# Nanobody replacements against a Streptomyces RidA family protein

The target is a RidA family protein from an unclassified Streptomyces.

Target sequence: MSGGPVFTSGQGPLDPATNEMPADFAAQATRVLSNLVAVFEAAGSSKDRIVKCTCYLSDRKNFPEFNRVYREFFADCSPLPARTTVVAQLVREGVLVEIDAVAEV

Starting nanobody (both chains are numbered sequentially): EVQLVESGGGLVQPGGSLRLSCAASGRTFSKYFMGWFRQAPGQEREFVALIFPLGSVTDYSDSAKGRFTISRDNAKNTVYLQMNSLKPEDTGVYFCAADSSGTYKADYWGQGTQVTVSS

In silico complex, binder last:
């Protein structure tokens, strides 16, 4: 398989096996990032090949904690994916964070 | 490659505590998300806890939250699970796992340590 970049749809914090999500913000952010990587792995990519993340938070008060989770999640990547983070009203109730991303293959 | 050896399992009464340890070998322990999973007889292996490579971020299953604490010591290449307020339903084989991608799917597993909670 050759080609250009892979783009994901927005990934939420739902566990794909159980359709449940945690209430806690740090856990949601972790699950979103984990879901994102799983999608890229299924497409033949990997965590270290992610180049851009667009991040949507439901509340700006969560930005410091989001920043910590994101940086540590990608701590073994150099460089870190480029990031844009905005506040937005998210479609599904209870969802605190959503991310879409681009990775090379 | 990473090899994982669990210890600290045993028999304990309901309400008791155990601390599991997992010694890791390999050059790049600090690059891995580390986790604990458990398996009761006749059931699938289930997620218990995950800790990020630097140790500042953790995640827990609903059944573990508030009772169990995962931690790591990167200088000793060791991950721990402190289990408090143990219940009979916590009985099972506990596996240490190393996960390079943070997907809750282990690249490497230990052989497991038995935890039995009964009166």
């Amino acid at each position: 398989m050759s080609g250009g970049p892979v783009f994901t749809s927005g990934q939420g914090p739902l566990d794909p096996a159980t359709n449940e999500m945690p209430a806690d913000f740090a856990a949601q952010a972790t699950r979103v990032l984990s879901n994102l990587v799983a999608v890229f792995e299924a497409a033949g990519s990997s965590k270290d090949r992610i180049v851009k993340c667009t991040c949507y938070l439901s509340d700006r008060k969560n930005f410091p904690e989001f920043n910590r989770v994101y940086r540590e999640f990608f701590a073994d990547c150099s460089p870190l994916p480029a990031r844009t983070t905005v506040v937005a009203q998210l479609v599904r109730e209870g969802v605190l964070v959503e991310i879409d991303a681009v990775a090379e293959v | 490659e990473v090899q994982l050896v669990e210890s600290g399992g045993g028999l304990v009464q309901p309400g008791g505590s155990l601390r599991l340890s997992c010694a890791a070998s390999g050059r790049t322990f600090s690059k891995y998300f580390m986790g604990w999973f458990r398996q009761a007889p006749g059931q699938e292996r289930e997620f218990v806890a995950l800790i990020f490579p630097l140790g500042s971020v953790t995640d827990y299953s609903d059944s573990a939250k508030g009772r169990f604490t995962i931690s790591r010591d990167n200088a000793k290449n060791t991950v721990y699970l402190q289990m408090n307020s143990l219940k009979p339903e916590d009985t099972g084989v506990y596996f240490c796992a190393a996960d390079s991608s943070g997907t809750y799917k282990a690249d490497y597993w230990g052989q497991g340590t038995q935890v039995t909670v009964s009166s």

None of these binders has been made or tested, and all structures and binding effects are computed predictions.

## Lysine in place of Val57, glutamine in place of Tyr104

Do these two replacements leave binding unchanged?

Prediction: No, binding falls sharply. In the starting design, our first baseline, Val57 in CDR2 rests against target Val69. Tyr104 in CDR3 lies along target Thr30, Arg31 and Ser34 and hydrogen-bonds to Arg31. The mutant cannot be docked reliably. Both new side chains are more polar and may cover these surfaces poorly, but their effects cannot be separated.

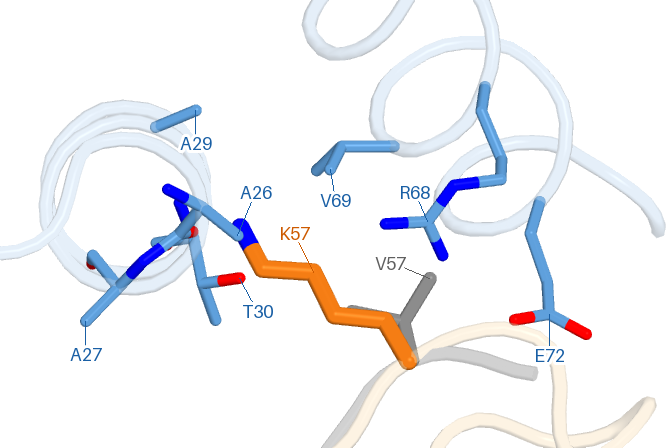
Lys57 overlaid on the baseline pose near target Arg68, Val69 and Glu72, with the old side chain gray, the new one orange and target residues blue. Throughout, dashed lines are the polar contacts of just the one model drawn; the text counts only contacts that most of the models share.

## Tyrosine in place of Ser101

If this mutant were made, would it lose grip on the target?

Prediction: Yes, its grip would loosen greatly. Ser101 in CDR3 only grazes target Val37, Glu41, Lys47 and Phe73. With tyrosine, no dependable binding position emerges, which suggests too little room for a ring.

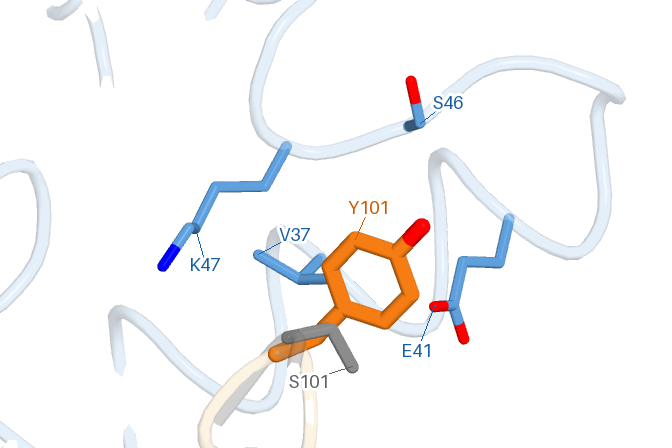
Tyrosine in place of Ser101, with target Val37, Glu41 and Lys47.

## Tyrosine in place of Phe33

Could you say whether the binder attaches better after this replacement?

Prediction: No, it attaches less well. The binder's Phe33, in CDR1, packs against target Phe73, and the mutant's placement is uncertain. Tyrosine adds only a hydroxyl, so this aromatic contact may have little tolerance for extra size or polarity.

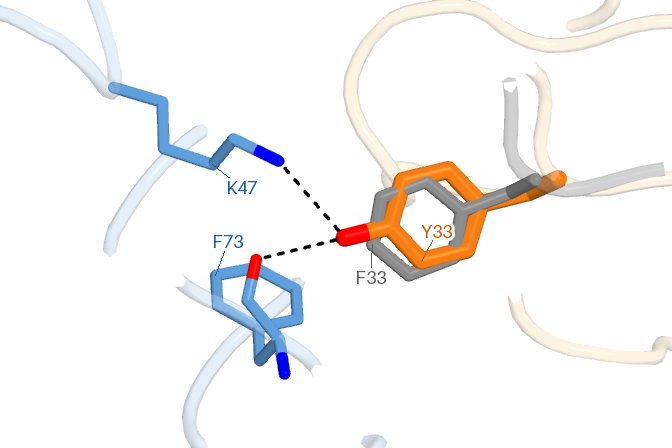
Tyrosine in place of Phe33, with target Lys47 and Phe73.

## Valine in place of Gly55, tyrosine in place of Ser56

Is this mutant worse at binding than the baseline?

Prediction: Yes, much worse. Both original CDR2 residues hydrogen-bond to target Glu72, Gly55 through its backbone. The mutant finds no convincing fit. Glycine permits backbone angles that valine resists, so the loop may be distorted, although tyrosine could also contribute.

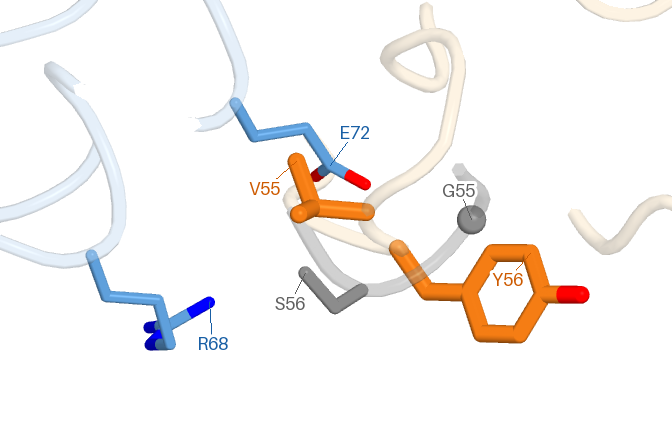
Val55 and Tyr56 overlaid on the baseline pose, with target Arg68 and Glu72.

## Lysine in place of Phe52, aspartate in place of Ser56

Is binding the same after these replacements?

Prediction: No, it drops steeply. Phe52 in CDR2 nestles among target Thr30, Val69, Glu72 and Phe73, while Ser56 hydrogen-bonds to Glu72. The new complex is too uncertain to read. Lysine would bring charge into a largely nonpolar patch, and aspartate could repel Glu72, so either may be responsible.

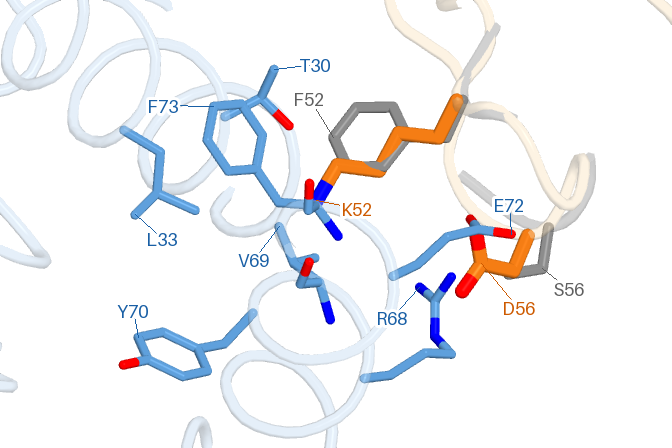
Lys52 and Asp56 overlaid on the baseline pose, with target Thr30, Val69, Glu72 and Phe73.

## Isoleucine in place of Phe33

Would this mutant lose its grip?

Prediction: Yes, by a wide margin. The binder gives up the ring that meets target Phe73 and has no trustworthy docking position. Isoleucine is hydrophobic, but its branched shape probably cannot reproduce that flat contact.

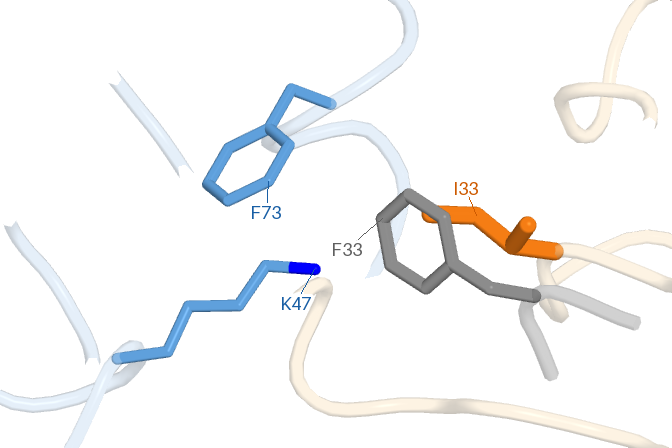
Isoleucine in place of Phe33, with target Lys47 and Phe73.

## Leucine in place of Phe33

Does the binder attach better with leucine here?

Prediction: No, it attaches far less well. Again the mutant cannot be placed with confidence. Both aliphatic replacements fare worse than tyrosine, suggesting that target Phe73 favors an aromatic partner, preferably phenylalanine.

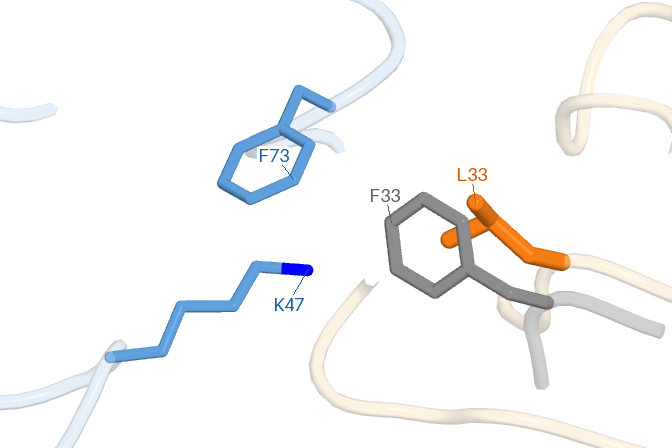
Leucine in place of Phe33, with target Lys47 and Phe73.

## Arginine in place of Phe52, glutamine in place of Val57

Is this mutant a worse binder than the baseline?

Prediction: Yes, far worse. Phe52 and Val57 both cover target Val69, and without them the binding arrangement is unresolved. Charged or polar side chains probably suit that surface badly, though neither replacement is examined alone.

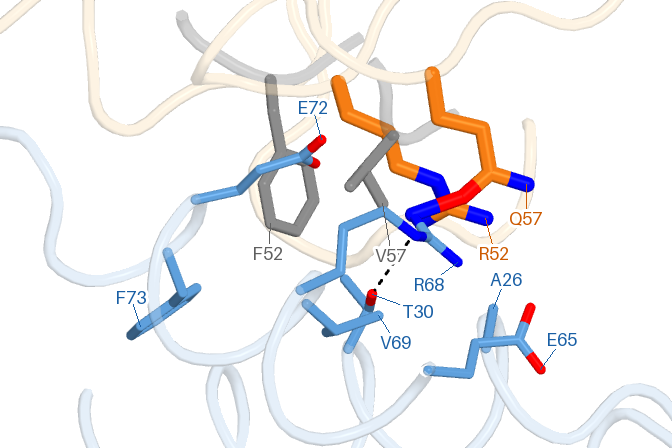
Arg52 and Gln57, with target Thr30, Val69, Glu72 and Phe73.

## Tryptophan in place of Gly55

Does tryptophan leave binding unchanged?

Prediction: No, binding goes down a great deal. Gly55 offers a backbone hydrogen bond to target Glu72, whereas the mutant has no reliable fit. Together with the earlier valine mutant, this suggests that the loop needs glycine's small size or flexibility.

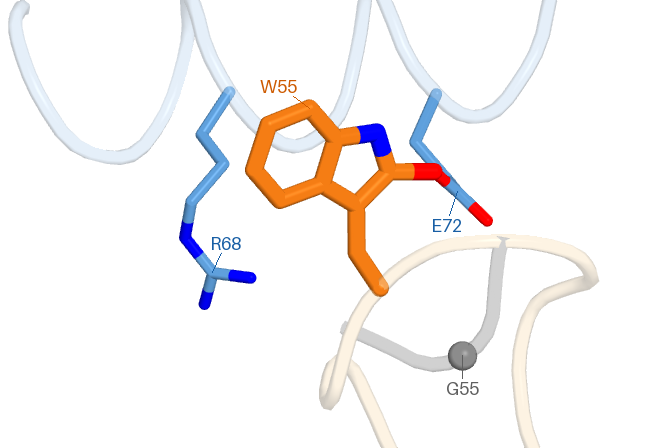
Tryptophan in place of Gly55, with target Arg68 and Glu72.

## Glycine in place of Ser100, leucine in place of Gly102

If this CDR3 mutant were made, would it lose grip?

Prediction: No, its grip would tighten. Leu102 keeps the backbone hydrogen bond to target Ser34 and adds packing against target Thr30, Leu33, Ser34 and Phe73. Gly100 only brushes target Lys47, losing the backbone hydrogen bond that Ser100 makes.

The binder also loses Asp59's salt bridge and Tyr104's hydrogen bond to target Arg31, and Thr103's packing against target Val37. The new nonpolar contact may outweigh these losses, but the gain belongs to the pair. Both replacements enter the baseline.

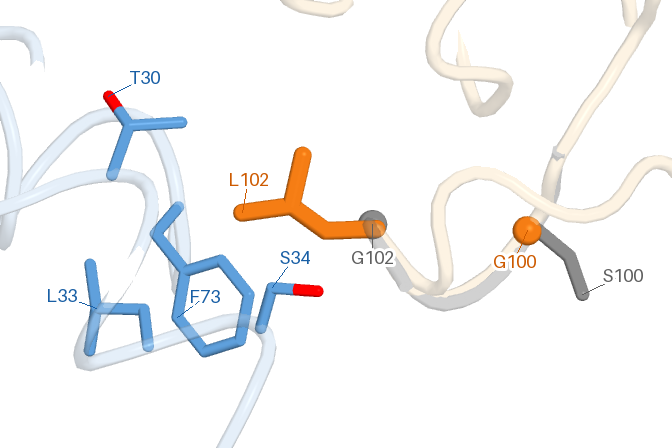
Gly100 and Leu102, with target Thr30, Leu33, Ser34 and Phe73.

## Leucine in place of Pro53

Could you say whether the binder now attaches better than before?

Prediction: Yes, it attaches better. Pro53 in CDR2 hardly reaches target Glu72, whereas leucine packs against Asp76 in a target loop. The binder's Val57 also gains contact with target Arg68. Longer reach, or a backbone freed from proline's ring, may explain the gain. Leu53 joins the baseline.

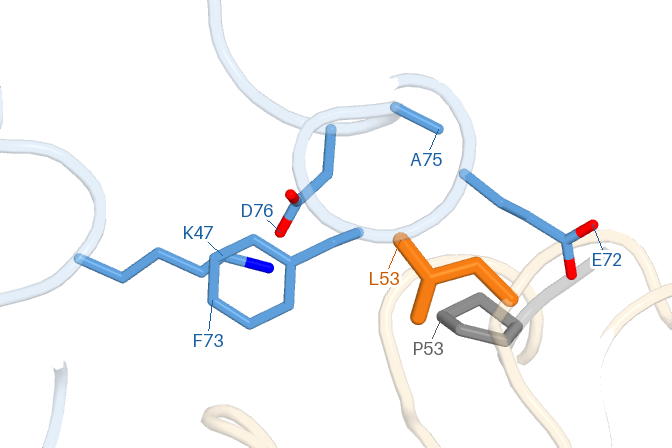
Leucine in place of Pro53, with target Glu72, Ala75 and Asp76.

## Leucine in place of Tyr104

Is this mutant worse at binding than the baseline?

Prediction: Yes, considerably worse. Tyr104 packs against target Ser34, but leucine only skims target Arg31 and Ser34. In this version of CDR3, the smaller side chain seems to sit too far away to replace the ring's contact.

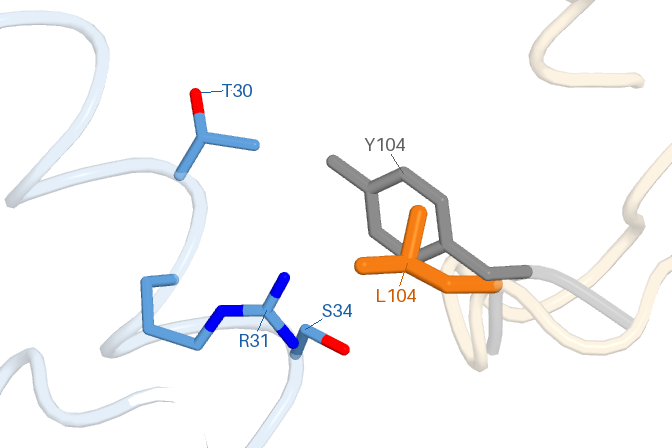
Leucine in place of Tyr104, with target Thr30, Arg31 and Ser34.

## Tyrosine in place of Phe33, methionine in place of Leu54

Do these replacements leave binding as it is?

Prediction: No, binding declines sharply. Phe33 meets target Phe73, while Leu54 in CDR2 lies against target Glu72 and Ala75 and makes a backbone hydrogen bond to Glu72. The mutant's position is unclear. Tyr33 alone is predicted to weaken the starting design, so methionine's share is unknown.

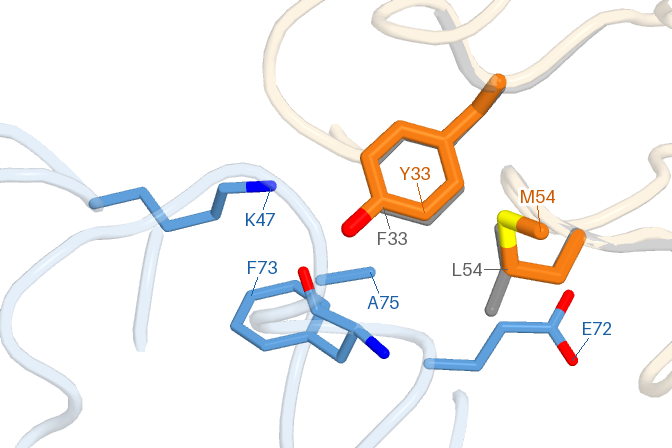
Tyr33 and Met54 overlaid on the baseline pose, with target Glu72, Phe73 and Ala75.

## Glycine in place of Leu102

Would restoring this glycine loosen the binder's grip?

Prediction: Yes, it would loosen. The backbone hydrogen bond to target Ser34 survives, but leucine's packing against target Thr30, Ser34 and Phe73 disappears. The binder's Thr103 regains contact with target Val37, apparently too little to compensate. In this baseline, the leucine side chain seems useful.

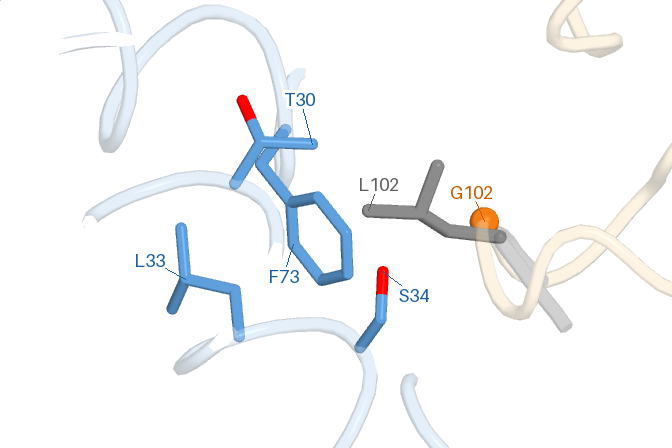
Glycine in place of Leu102, with target Thr30, Leu33, Ser34 and Phe73.

## Tyrosine in place of Ser56

Does the binder attach better after this replacement?

Prediction: No, it attaches less well. Ser56 makes backbone hydrogen bonds to target Arg68 and Glu72, plus a side-chain bond to Glu72. Tyrosine packs against Glu72 and keeps the backbone bond to it, but loses the other two. The ring's packing apparently does not make up the difference.

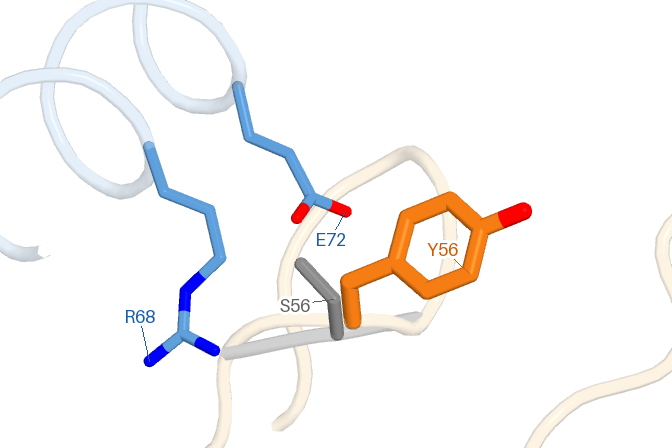
Tyrosine in place of Ser56, with target Arg68 and Glu72.

## Valine in place of Phe52, tryptophan in place of Leu102

Is this mutant a worse binder than the baseline?

Prediction: Yes, much worse. Phe52 and Leu102 both contact target Thr30 and Phe73, and the mutant yields no credible complex. Valine may leave a hollow, tryptophan may crowd the surface, or both.

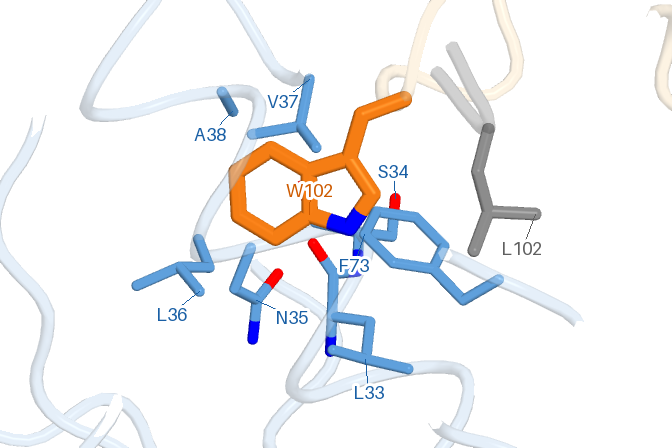
Tryptophan in place of Leu102, overlaid on the baseline pose, with target Leu33, Ser34, Val37 and Phe73.

## Glycine in place of Leu102, leucine in place of Tyr104

Does this combination leave binding unchanged?

Prediction: No, binding goes up, although each replacement alone lowers it from the same baseline. Gly102 gives up leucine's packing and the backbone bond to target Ser34, while Leu104 now packs against Ser34. The binder's Thr103 gains contact with target Val37 and Ala38, and its Val57 adds a backbone hydrogen bond to target Glu72.

Shrinking both side chains may let CDR3 settle differently against the target helix, though the contacts do not fully explain the reversal. Both replacements enter the baseline.

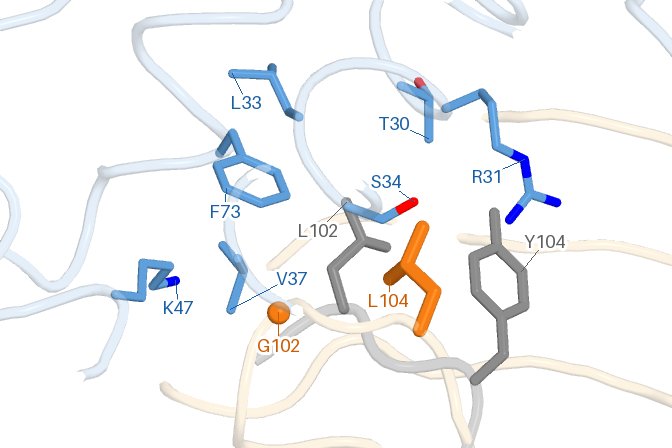
Gly102 and Leu104, with target Thr30, Ser34, Val37 and Phe73.

## Isoleucine in place of Leu54, tyrosine in place of Gly102

If this mutant were made, would it lose grip?

Prediction: Yes, its grip would loosen severely. In the baseline, Leu54 lies against target Glu72 and Ala75, and Gly102 lightly touches target Ser34, Val37, Lys47 and Phe73. The mutant cannot be positioned reliably. Tyrosine may crowd CDR3, or isoleucine's branch near the backbone may disturb CDR2.

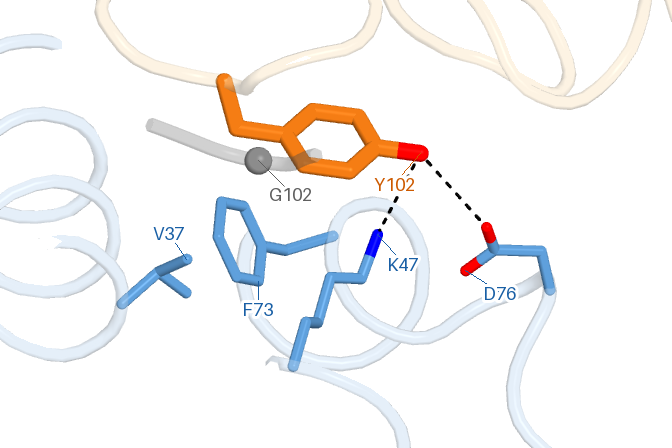
Tyrosine in place of Gly102, with target Val37, Lys47 and Phe73.

## Isoleucine in place of Ser56

Could you say whether the binder attaches better with isoleucine here?

Prediction: No, it attaches about as before. Isoleucine loses the same two hydrogen bonds as tyrosine and keeps the backbone bond to target Glu72. It packs against both Arg68 and Glu72, however, which may balance the loss. The baseline keeps Ser56.

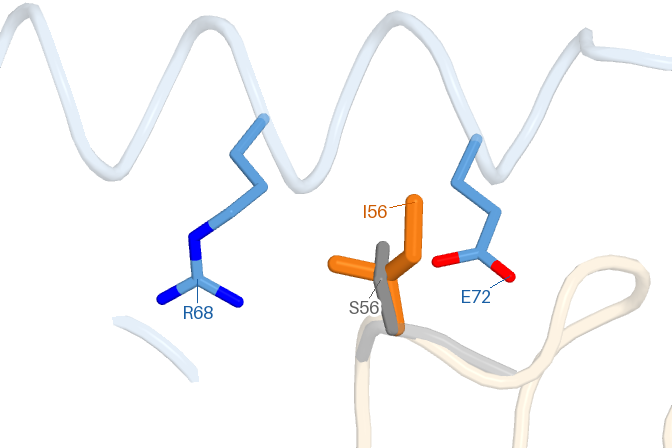
Isoleucine in place of Ser56, with target Arg68 and Glu72.

## The best design

The best design carries leucine in place of Pro53, glycine in place of Ser100 and leucine in place of Tyr104, with position 102 back at its original glycine. It is predicted to bind far better than the starting nanobody, and its interface is modelled with confidence.

Final sequence: EVQLVESGGGLVQPGGSLRLSCAASGRTFSKYFMGWFRQAPGQEREFVALIFLLGSVTDYSDSAKGRFTISRDNAKNTVYLQMNSLKPEDTGVYFCAADGSGTLKADYWGQGTQVTVSS

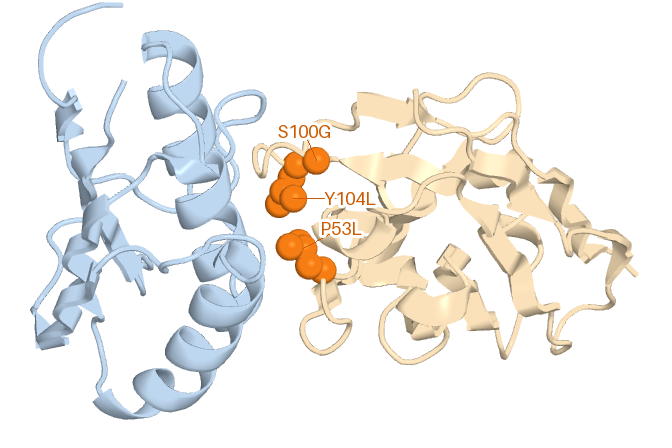
The final complex, with the target pale blue, the binder pale orange and side chains that differ from the start as orange spheres.

## What does this target want from a binder?

The predictions favor phenylalanine at binder position 33, against target Phe73, and keeping Phe52 among target Thr30, Val69, Glu72 and Phe73. They also favor a CDR2 whose backbone, from Leu54 to Val57, hydrogen-bonds to target Glu72, with glycine at 55. Position 56 accepts serine or isoleucine. Leu53 extends the interface to target Asp76, which the binder's Lys31 also contacts.

In CDR3, they favor a small residue at 101 and treating 102 and 104 as a pair. Alongside Gly100, leucine at 102 works with Tyr104, but glycine with Leu104 does better, with Thr103 against target Val37 and Ala38 and Leu104 against target Ser34.

They argue against tyrosine or aliphatic residues at 33, tryptophan at 55, and tyrosine at 56 or 101. Charged or smaller residues at 52, polar ones at 57, substitutes for Leu54 and large rings at 102 also look unfavorable, although that evidence comes only from double mutants.